# Nanobody interface with a DUF2789 domain-containing protein

This site on a DUF2789 domain-containing protein poses a mixed chemical problem. Histidines and backbone groups near the N-terminus lie beside nonpolar helical surface, so a binder has to cover hydrocarbon without stranding polar groups away from water.

Target sequence: MSPHYHRFCELFAQLGLPADVPSIAAFIQSHSPLPPATRLEDAPFWTPAQAALLREQLVDDADWAEVTDQLNLALRAARP

Starting nanobody (VHH): QLQLVETGGGLVKPGGSLRLSCVVSGFDFNDLGLAWVRQAPGKELEWVSDIFVPFGFKYYADSVKGRFTISTDNAKNTLYLQMSSLKPEDTAVYYCARVEYDEEGDRIYWGQGTQVTVSS

Predicted complex (target, then binder):
Amino acid sequence: MSPHYHRFCELFAQLGLPADVPSIAAFIQSHSPLPPATRLEDAPFWTPAQAALLREQLVDDADWAEVTDQLNLALRAARP
Amino acid sequence: QLQLVETGGGLVKPGGSLRLSCVVSGFDFNDLGLAWVRQAPGKELEWVSDIFVPFGFKYYADSVKGRFTISTDNAKNTLYLQMSSLKPEDTAVYYCARVEYDEEGDRIYWGQGTQVTVSS
Repeated sequence: MSPHYHRFCELFAQLGLPADVPSIAAFIQSHSPLPPATRLEDAPFWTPAQAALLREQLVDDADWAEVTDQLNLALRAARP
Repeated sequence: QLQLVETGGGLVKPGGSLRLSCVVSGFDFNDLGLAWVRQAPGKELEWVSDIFVPFGFKYYADSVKGRFTISTDNAKNTLYLQMSSLKPEDTAVYYCARVEYDEEGDRIYWGQGTQVTVSS
């Protein structure tokens, strides 16, 4: 079993994005905050293919649901 | 080069507490995802807890939820695991770990481990 943050890296790799921790942090910083009414998969910065992957992964796999929820929270937070 | 050094293990009675420390060097601490992993004698590795340091996201295995707390002191480049209500089944070597993503295979960086023994 891998640590939860490793699945975070795997999500970014599947989206075709840089998957190292500093790159993930930079992506979140550059696109935060996401408005409360905008769903993660509906954010304007996804390509259509990325948006489709998020919808498909969210529906089909409980392991990805937790990681995508954390990405969703990170994109809406100003940070603690 | 990334180095991970665990300390704080020891012998403790059931119901007791220990705090493990992991000093990280050779990389920017705030650019890391870090984990605590344990291995009991003759058993598979178990991922105990992890933290995504840039945003402080924490995760715990069901076996330790409510008893263990992961935290960091970024100024000291140190990861902690506060263990409470310890049980004999918590006996293991505890490792501080980082898993680096690679398309061809993951690379895992381990410390040397610290022994925790919970025995009456």

All structures and effects on binding described here are computed, and none is measured. Numbering is sequential along each chain and follows no antibody scheme. Target residues are always marked as such, and the rest belong to the binder. Each variant is made from, and compared with, the incumbent, the best design so far.

## CDR1 and the helical surface

D31→M replaces an aspartate that rests against target P22. The mutation is predicted to improve binding and joins the incumbent. Methionine touches the same proline, and its uncharged, flexible side chain probably suits that nonpolar ring better than a carboxylate does.

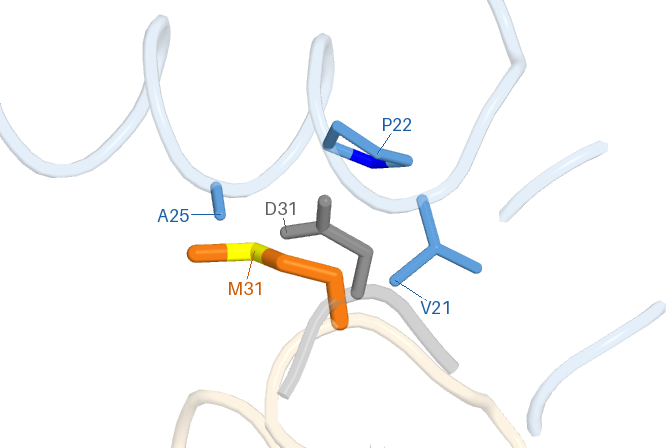
D31→M beside target V21, P22 and A25, with the old side chain gray, the new one orange and target residues blue. Throughout, dashed lines are the polar contacts of just the one model drawn; the discussion ignores those that don't recur across predictions.

## CDR3 and the target's N-terminal segment

V99→L enlarges a residue that touches target P3 and H6 and hydrogen-bonds through its backbone to target Y5. Predicted binding is about the same, so valine stays. Leucine keeps these interactions and adds packing against target Y5, apparently too little to matter in this pose.

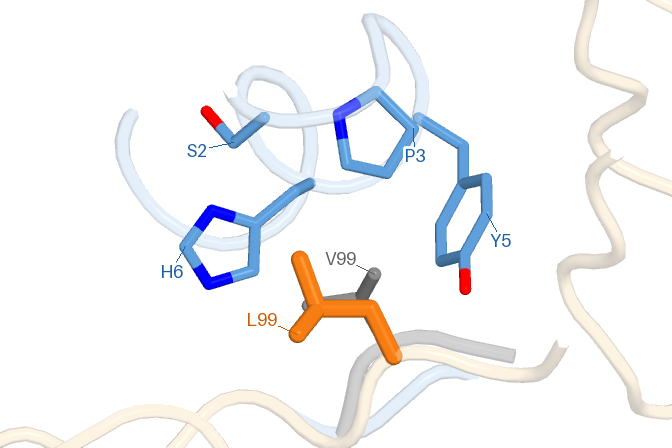
V99→L with target S2, P3, Y5 and H6.

D102→E lengthens an acidic residue with no lasting target contact. The variant ranks about level and is set aside. Glutamate finds no partner either, as might be expected when charge is conserved away from the interface.

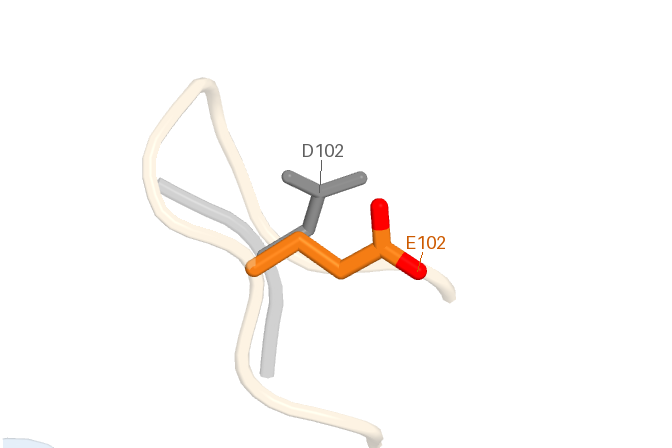
D102→E, with no target residue near enough to draw.

D106→G removes a side chain that lies against target H6 and hydrogen-bonds to it. This is expected to hurt, and the variant cannot be placed reliably on the target. Losing the histidine interaction may be responsible, and glycine may also loosen the loop.

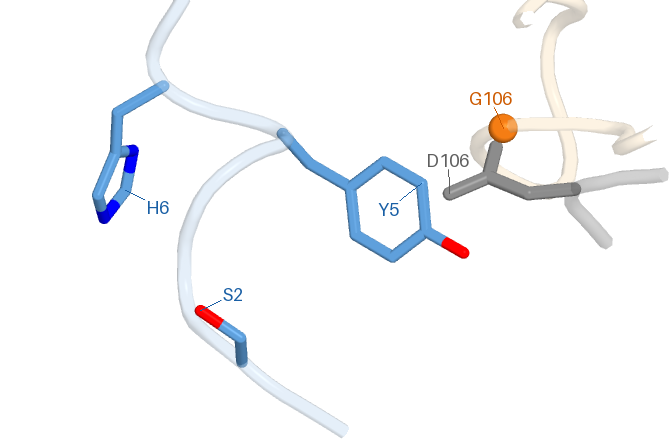
D106→G with target S2, Y5 and H6.

At the base of CDR3, A97→Y puts a large ring where alanine only grazes target Y5. The ranking hardly moves, and alanine is retained. Y97 and A35 now reach target P3, but W47 loses its backbone hydrogen bond to target M1 and its contact with target S2, while Y101 leaves target H6. Gains and losses seem to cancel.

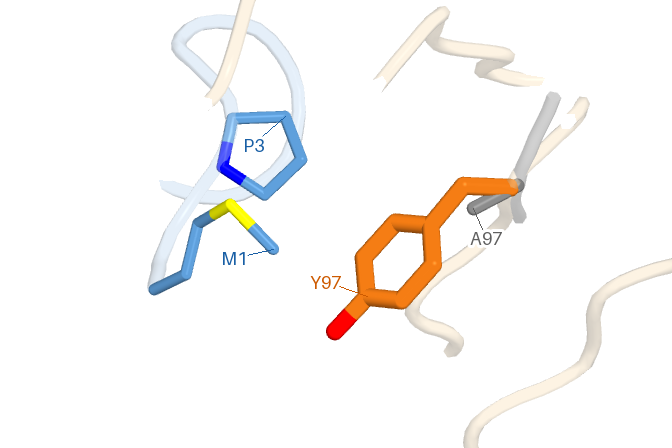
A97→Y with target M1 and P3.

## CDR2 and CDR3 around target H4, Y5 and H6

F52→L replaces a CDR2 ring nestled among target Y5, F8, V21 and I24. Predicted binding is essentially unchanged, so the incumbent stands. Leucine gives up target I24, while F55 picks up target F8 and I24, and contact with target A25 passes from P54 to M31. Neighbors appear to compensate for the smaller side chain.

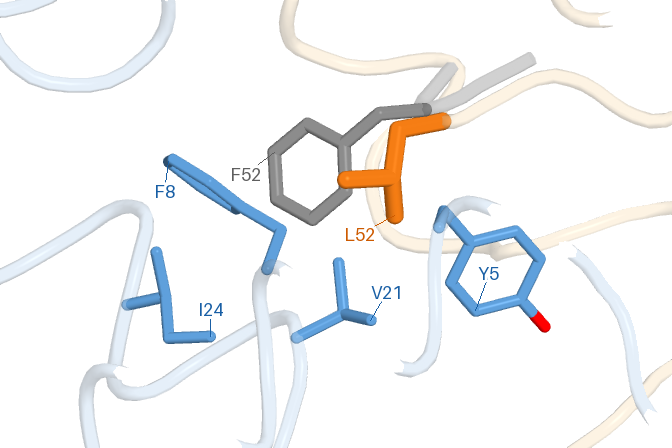
F52→L among target Y5, F8, V21 and I24.

D50→F changes a CDR2 aspartate that sits against target P3, H4 and Y5 and hydrogen-bonds to the backbone of target H4 and Y5. The variant ranks far worse and yields no trustworthy pose. Phenylalanine cannot make those bonds, and its bulk probably crowds the target's main chain.

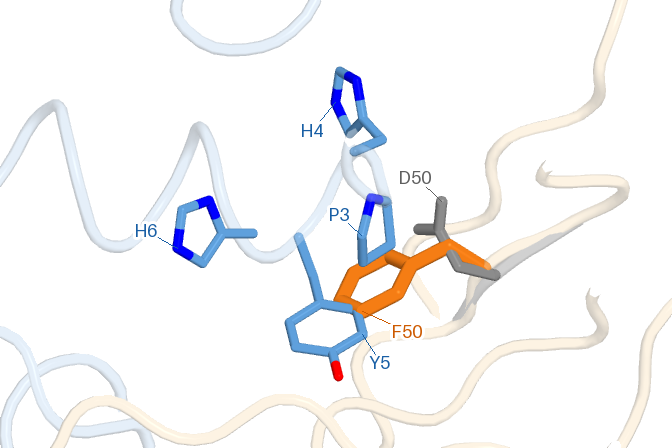
D50→F laid onto the earlier design's pose, with target P3, H4, Y5 and H6.

D106→N swaps the acidic partner of target H6 for a neutral amide of similar size. Predicted binding is weaker. Asparagine keeps both the hydrogen bond and the packing, while V99 trades target P3 for target Y5 and D50 loses packing against target H4. Taken with the glycine variant, this suggests that the charge matters, perhaps because the histidine is partly protonated.

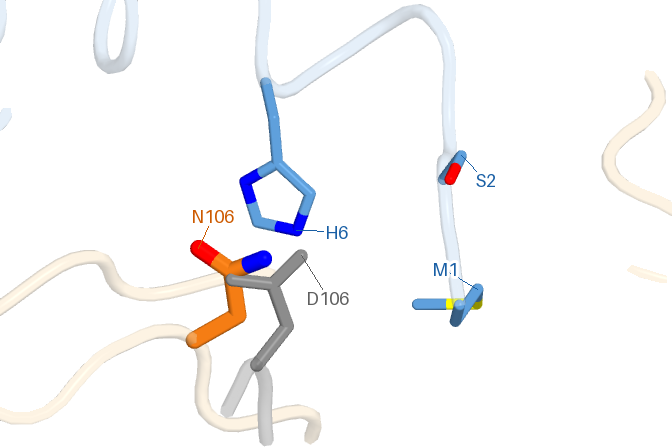
D106→N with target M1, S2 and H6.

F52→I puts a β-branched side chain in place of the ring that meets target Y5, F8, V21 and I24. The variant ranks better and becomes the incumbent. The pose shifts: isoleucine exchanges target I24 for target H4, M31 reaches target A25, and D50 gains hydrogen bonds to target S2 and H4. Hydrogen bonds from G33 to target Y5 and from W47 to target M1 disappear, as does D50's contact with target P3. Since leucine makes no difference here, isoleucine's shape probably counts for more than its size.

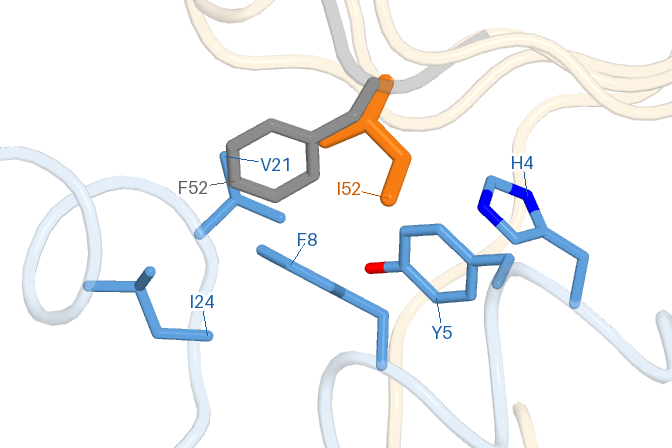
F52→I among target H4, Y5, F8, V21 and I24.

## The CDR2 aromatics and the CDR3 loop

F57→V shrinks a CDR2 residue that bridges target F8, Q70 and A74. The mutation is predicted to impair binding severely, and no dependable pose emerges. Valine is probably too short to span these helices.

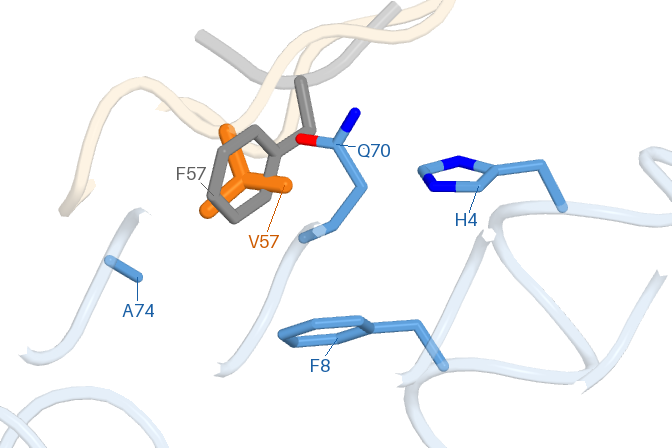
F57→V with target H4, F8, Q70 and A74.

E103→D shortens a CDR3 side chain that makes no persistent contact with the target. The variant ranks worse. Aspartate makes none either, so the contacts do not explain the result.

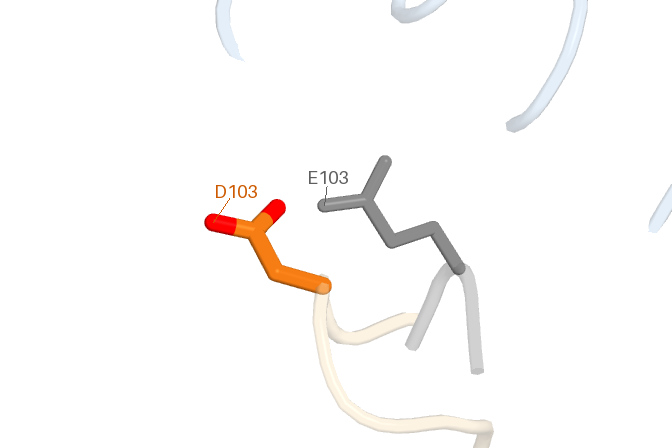
E103→D, with no target residue within drawing range.

V99→F introduces a ring where valine now touches target Y5 and bonds to it through the backbone. Predicted binding is much weaker. Phenylalanine still touches that tyrosine, but both it and D50 lack the earlier hydrogen bonds there. M31 also leaves target A25, and Y101 leaves target H6. The ring may wedge the surfaces apart.

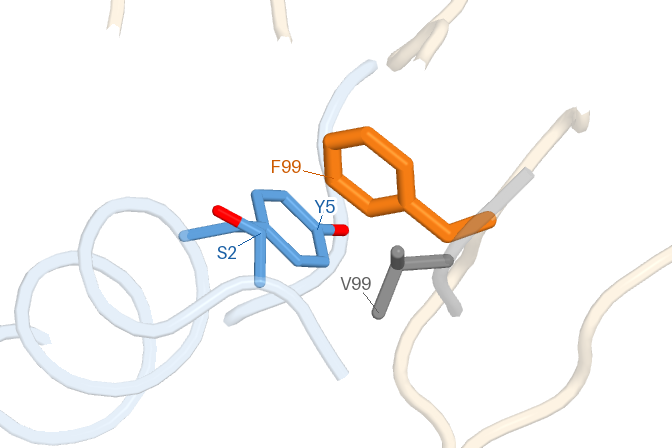
V99→F beside target S2 and Y5.

F55→Q places a polar side chain where phenylalanine covers target F8, I24, A25 and I28. This is expected to hurt badly. In a shifted pose, glutamine meets target I28, A74, A77 and P80 and hydrogen-bonds to target Q29. L32 and V53 gain contacts, but M31 loses target P22 and A25, and W47 loses target P3. The new interactions seem a poor substitute for burying the nonpolar patch.

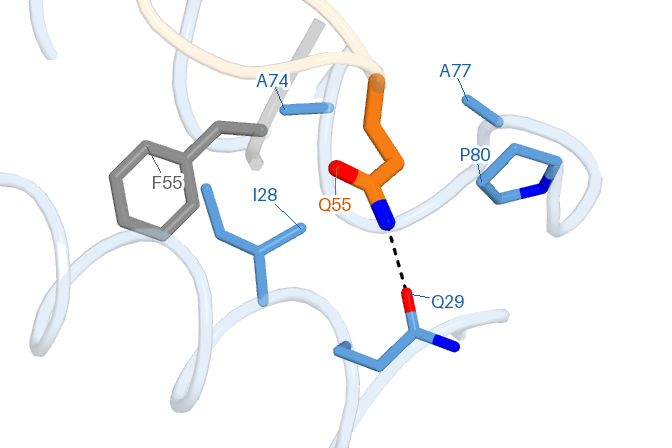
F55→Q with the old binder laid onto the new pose, showing target I28, Q29, A74, A77 and P80.

## The CDR1 and CDR3 flanks

M31→D restores the starting residue where methionine now touches target P22 and A25. The variant ranks far worse. Aspartate retains only the proline contact, which supports the inference that this surface prefers a longer, nonpolar partner.

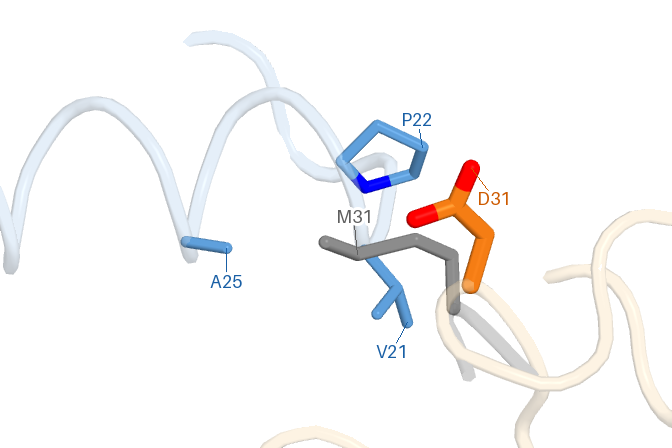
M31→D beside target V21, P22 and A25.

Y101→S removes a CDR3 ring spread across target H6, C9, E10, A13 and A19. A large drop in binding is predicted. Serine reaches only target Y5 and C9, M31 loses target A25, and D50 loses its bond to the backbone of target Y5. Tyrosine likely both covers this flank and steadies the wider pose.

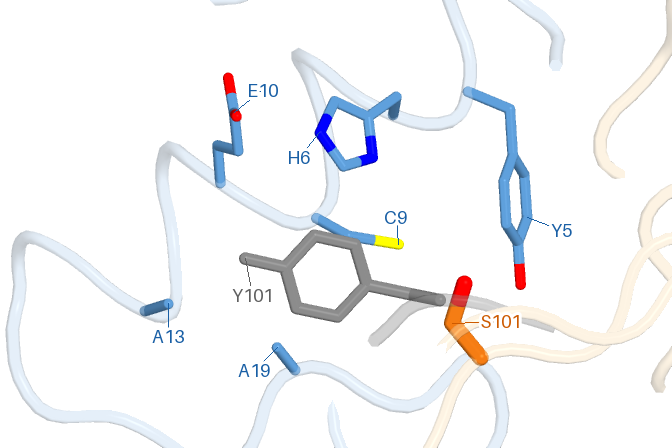
Y101→S with target Y5, H6, C9, E10, A13 and A19.

V99→L is tried again, now alongside I52, with valine touching target Y5 and bonding to it through the backbone. The mutation is expected to help and is carried forward. Leucine preserves both interactions, while Y101 gains a hydrogen bond to target E10 and D106 comes against target Y5. The same mutation is neutral alongside F52, so the shifted pose probably lets a modest increase in bulk settle CDR3.

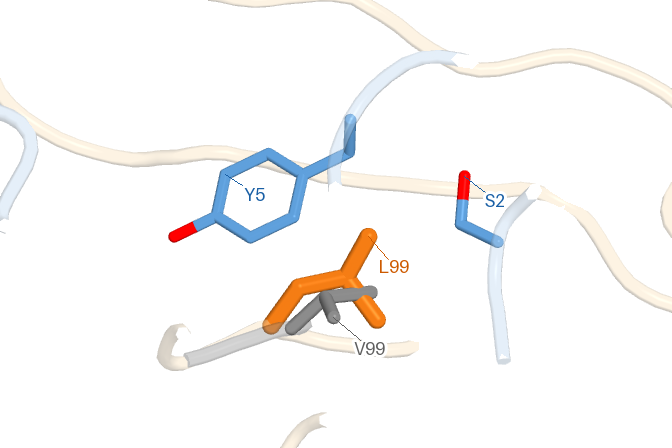
V99→L beside target S2 and Y5.

## Around target F8, H6 and Y5

F57→T puts a small polar residue in place of the ring spanning target F8, Q70 and A74. Predicted binding is far weaker. Threonine holds only target Q70. L99, D106 and I108 pick up target M1, but W47 and Y59 lose target P3, and D106 loses target Y5. As with valine, insufficient reach is the likely cause.

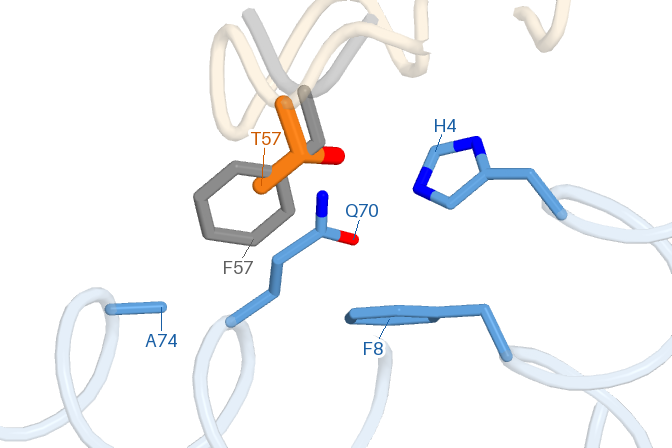
F57→T with target H4, F8, Q70 and A74.

D102→K reverses the charge of a residue that now just brushes target H6. The mutation is predicted to impair binding. Lysine is equally peripheral, so contacts offer no explanation. Because glutamate is tolerated here, an electrostatic effect is plausible.

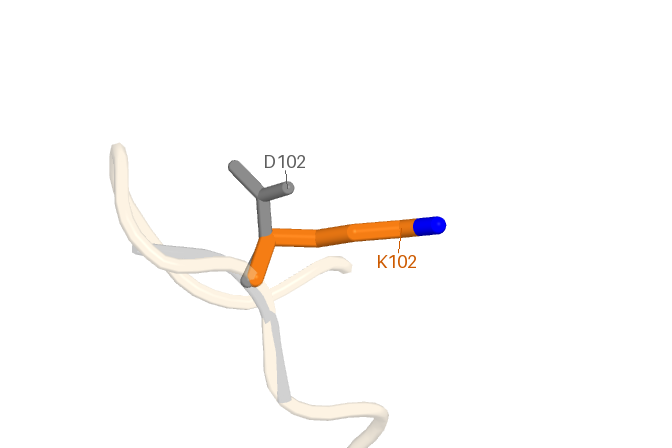
D102→K, with no target residue close enough to show.

L99→W puts an indole where leucine lies against target Y5 and makes a backbone hydrogen bond to it. The variant ranks much worse. Tryptophan touches target Y5, C9 and V21, and W47 gains target Y5, but the backbone bonds from positions 99 and 101 to that tyrosine vanish. I52 also loses target H4, and Y59 loses target P3. Like phenylalanine, tryptophan seems too bulky to let the main chain approach.

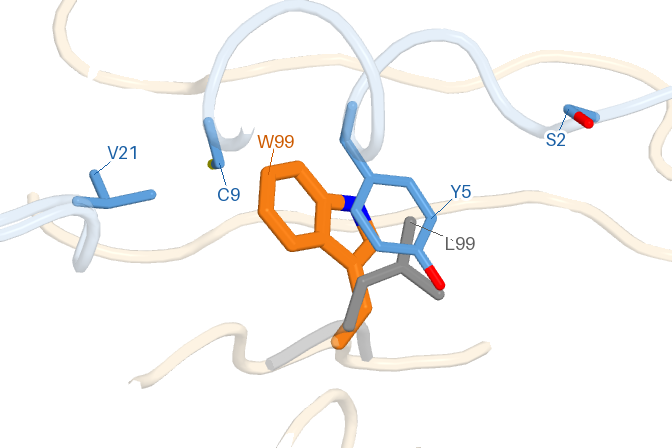
L99→W with target S2, Y5, C9 and V21.

## The whole interface

The best design is D31→M + F52→I + V99→L. It ranks far better than the start, and its interface is predicted with confidence.

Final sequence: QLQLVETGGGLVKPGGSLRLSCVVSGFDFNMLGLAWVRQAPGKELEWVSDIIVPFGFKYYADSVKGRFTISTDNAKNTLYLQMSSLKPEDTAVYYCARLEYDEEGDRIYWGQGTQVTVSS

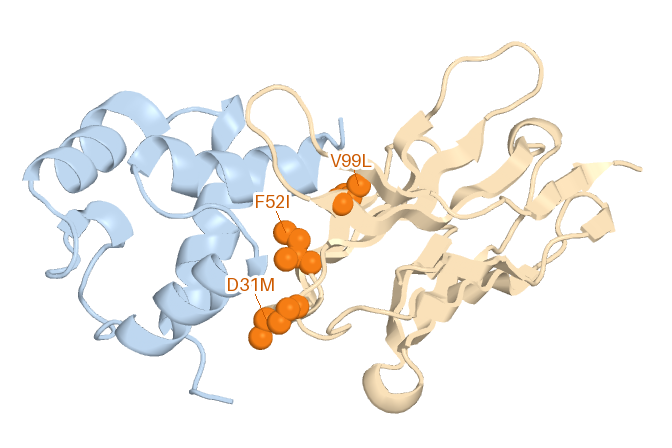
The final complex, with the target pale blue, the binder pale orange and the side chains that differ from the start as orange spheres.

Along the target's N-terminal segment, the predictions favor close polar contacts: D50 bonding to target S2, H4 and Y5, an aspartate at 106 beside target H6, and backbone hydrogen bonds from 99 and 101 to target Y5. Nearby they favor medium aliphatic side chains, with isoleucine at 52 and, in its company, leucine at 99.

On the surrounding helices they favor broad, largely nonpolar cover: M31 on target P22 and A25, F55 on target F8, I24, A25 and I28, F57 across target F8, Q70 and A74, and Y101 over the surface around target C9 and A13.

They disfavor aromatic bulk at 50 or 99, smaller or more polar replacements for the rings at 55, 57 and 101, aspartate at 31, lysine at 102 and loss of the acid at 106. Shortening E103 is also predicted to hurt, despite its lack of steady contacts. A mutation that looks neutral can be worth retesting once the modelled pose shifts.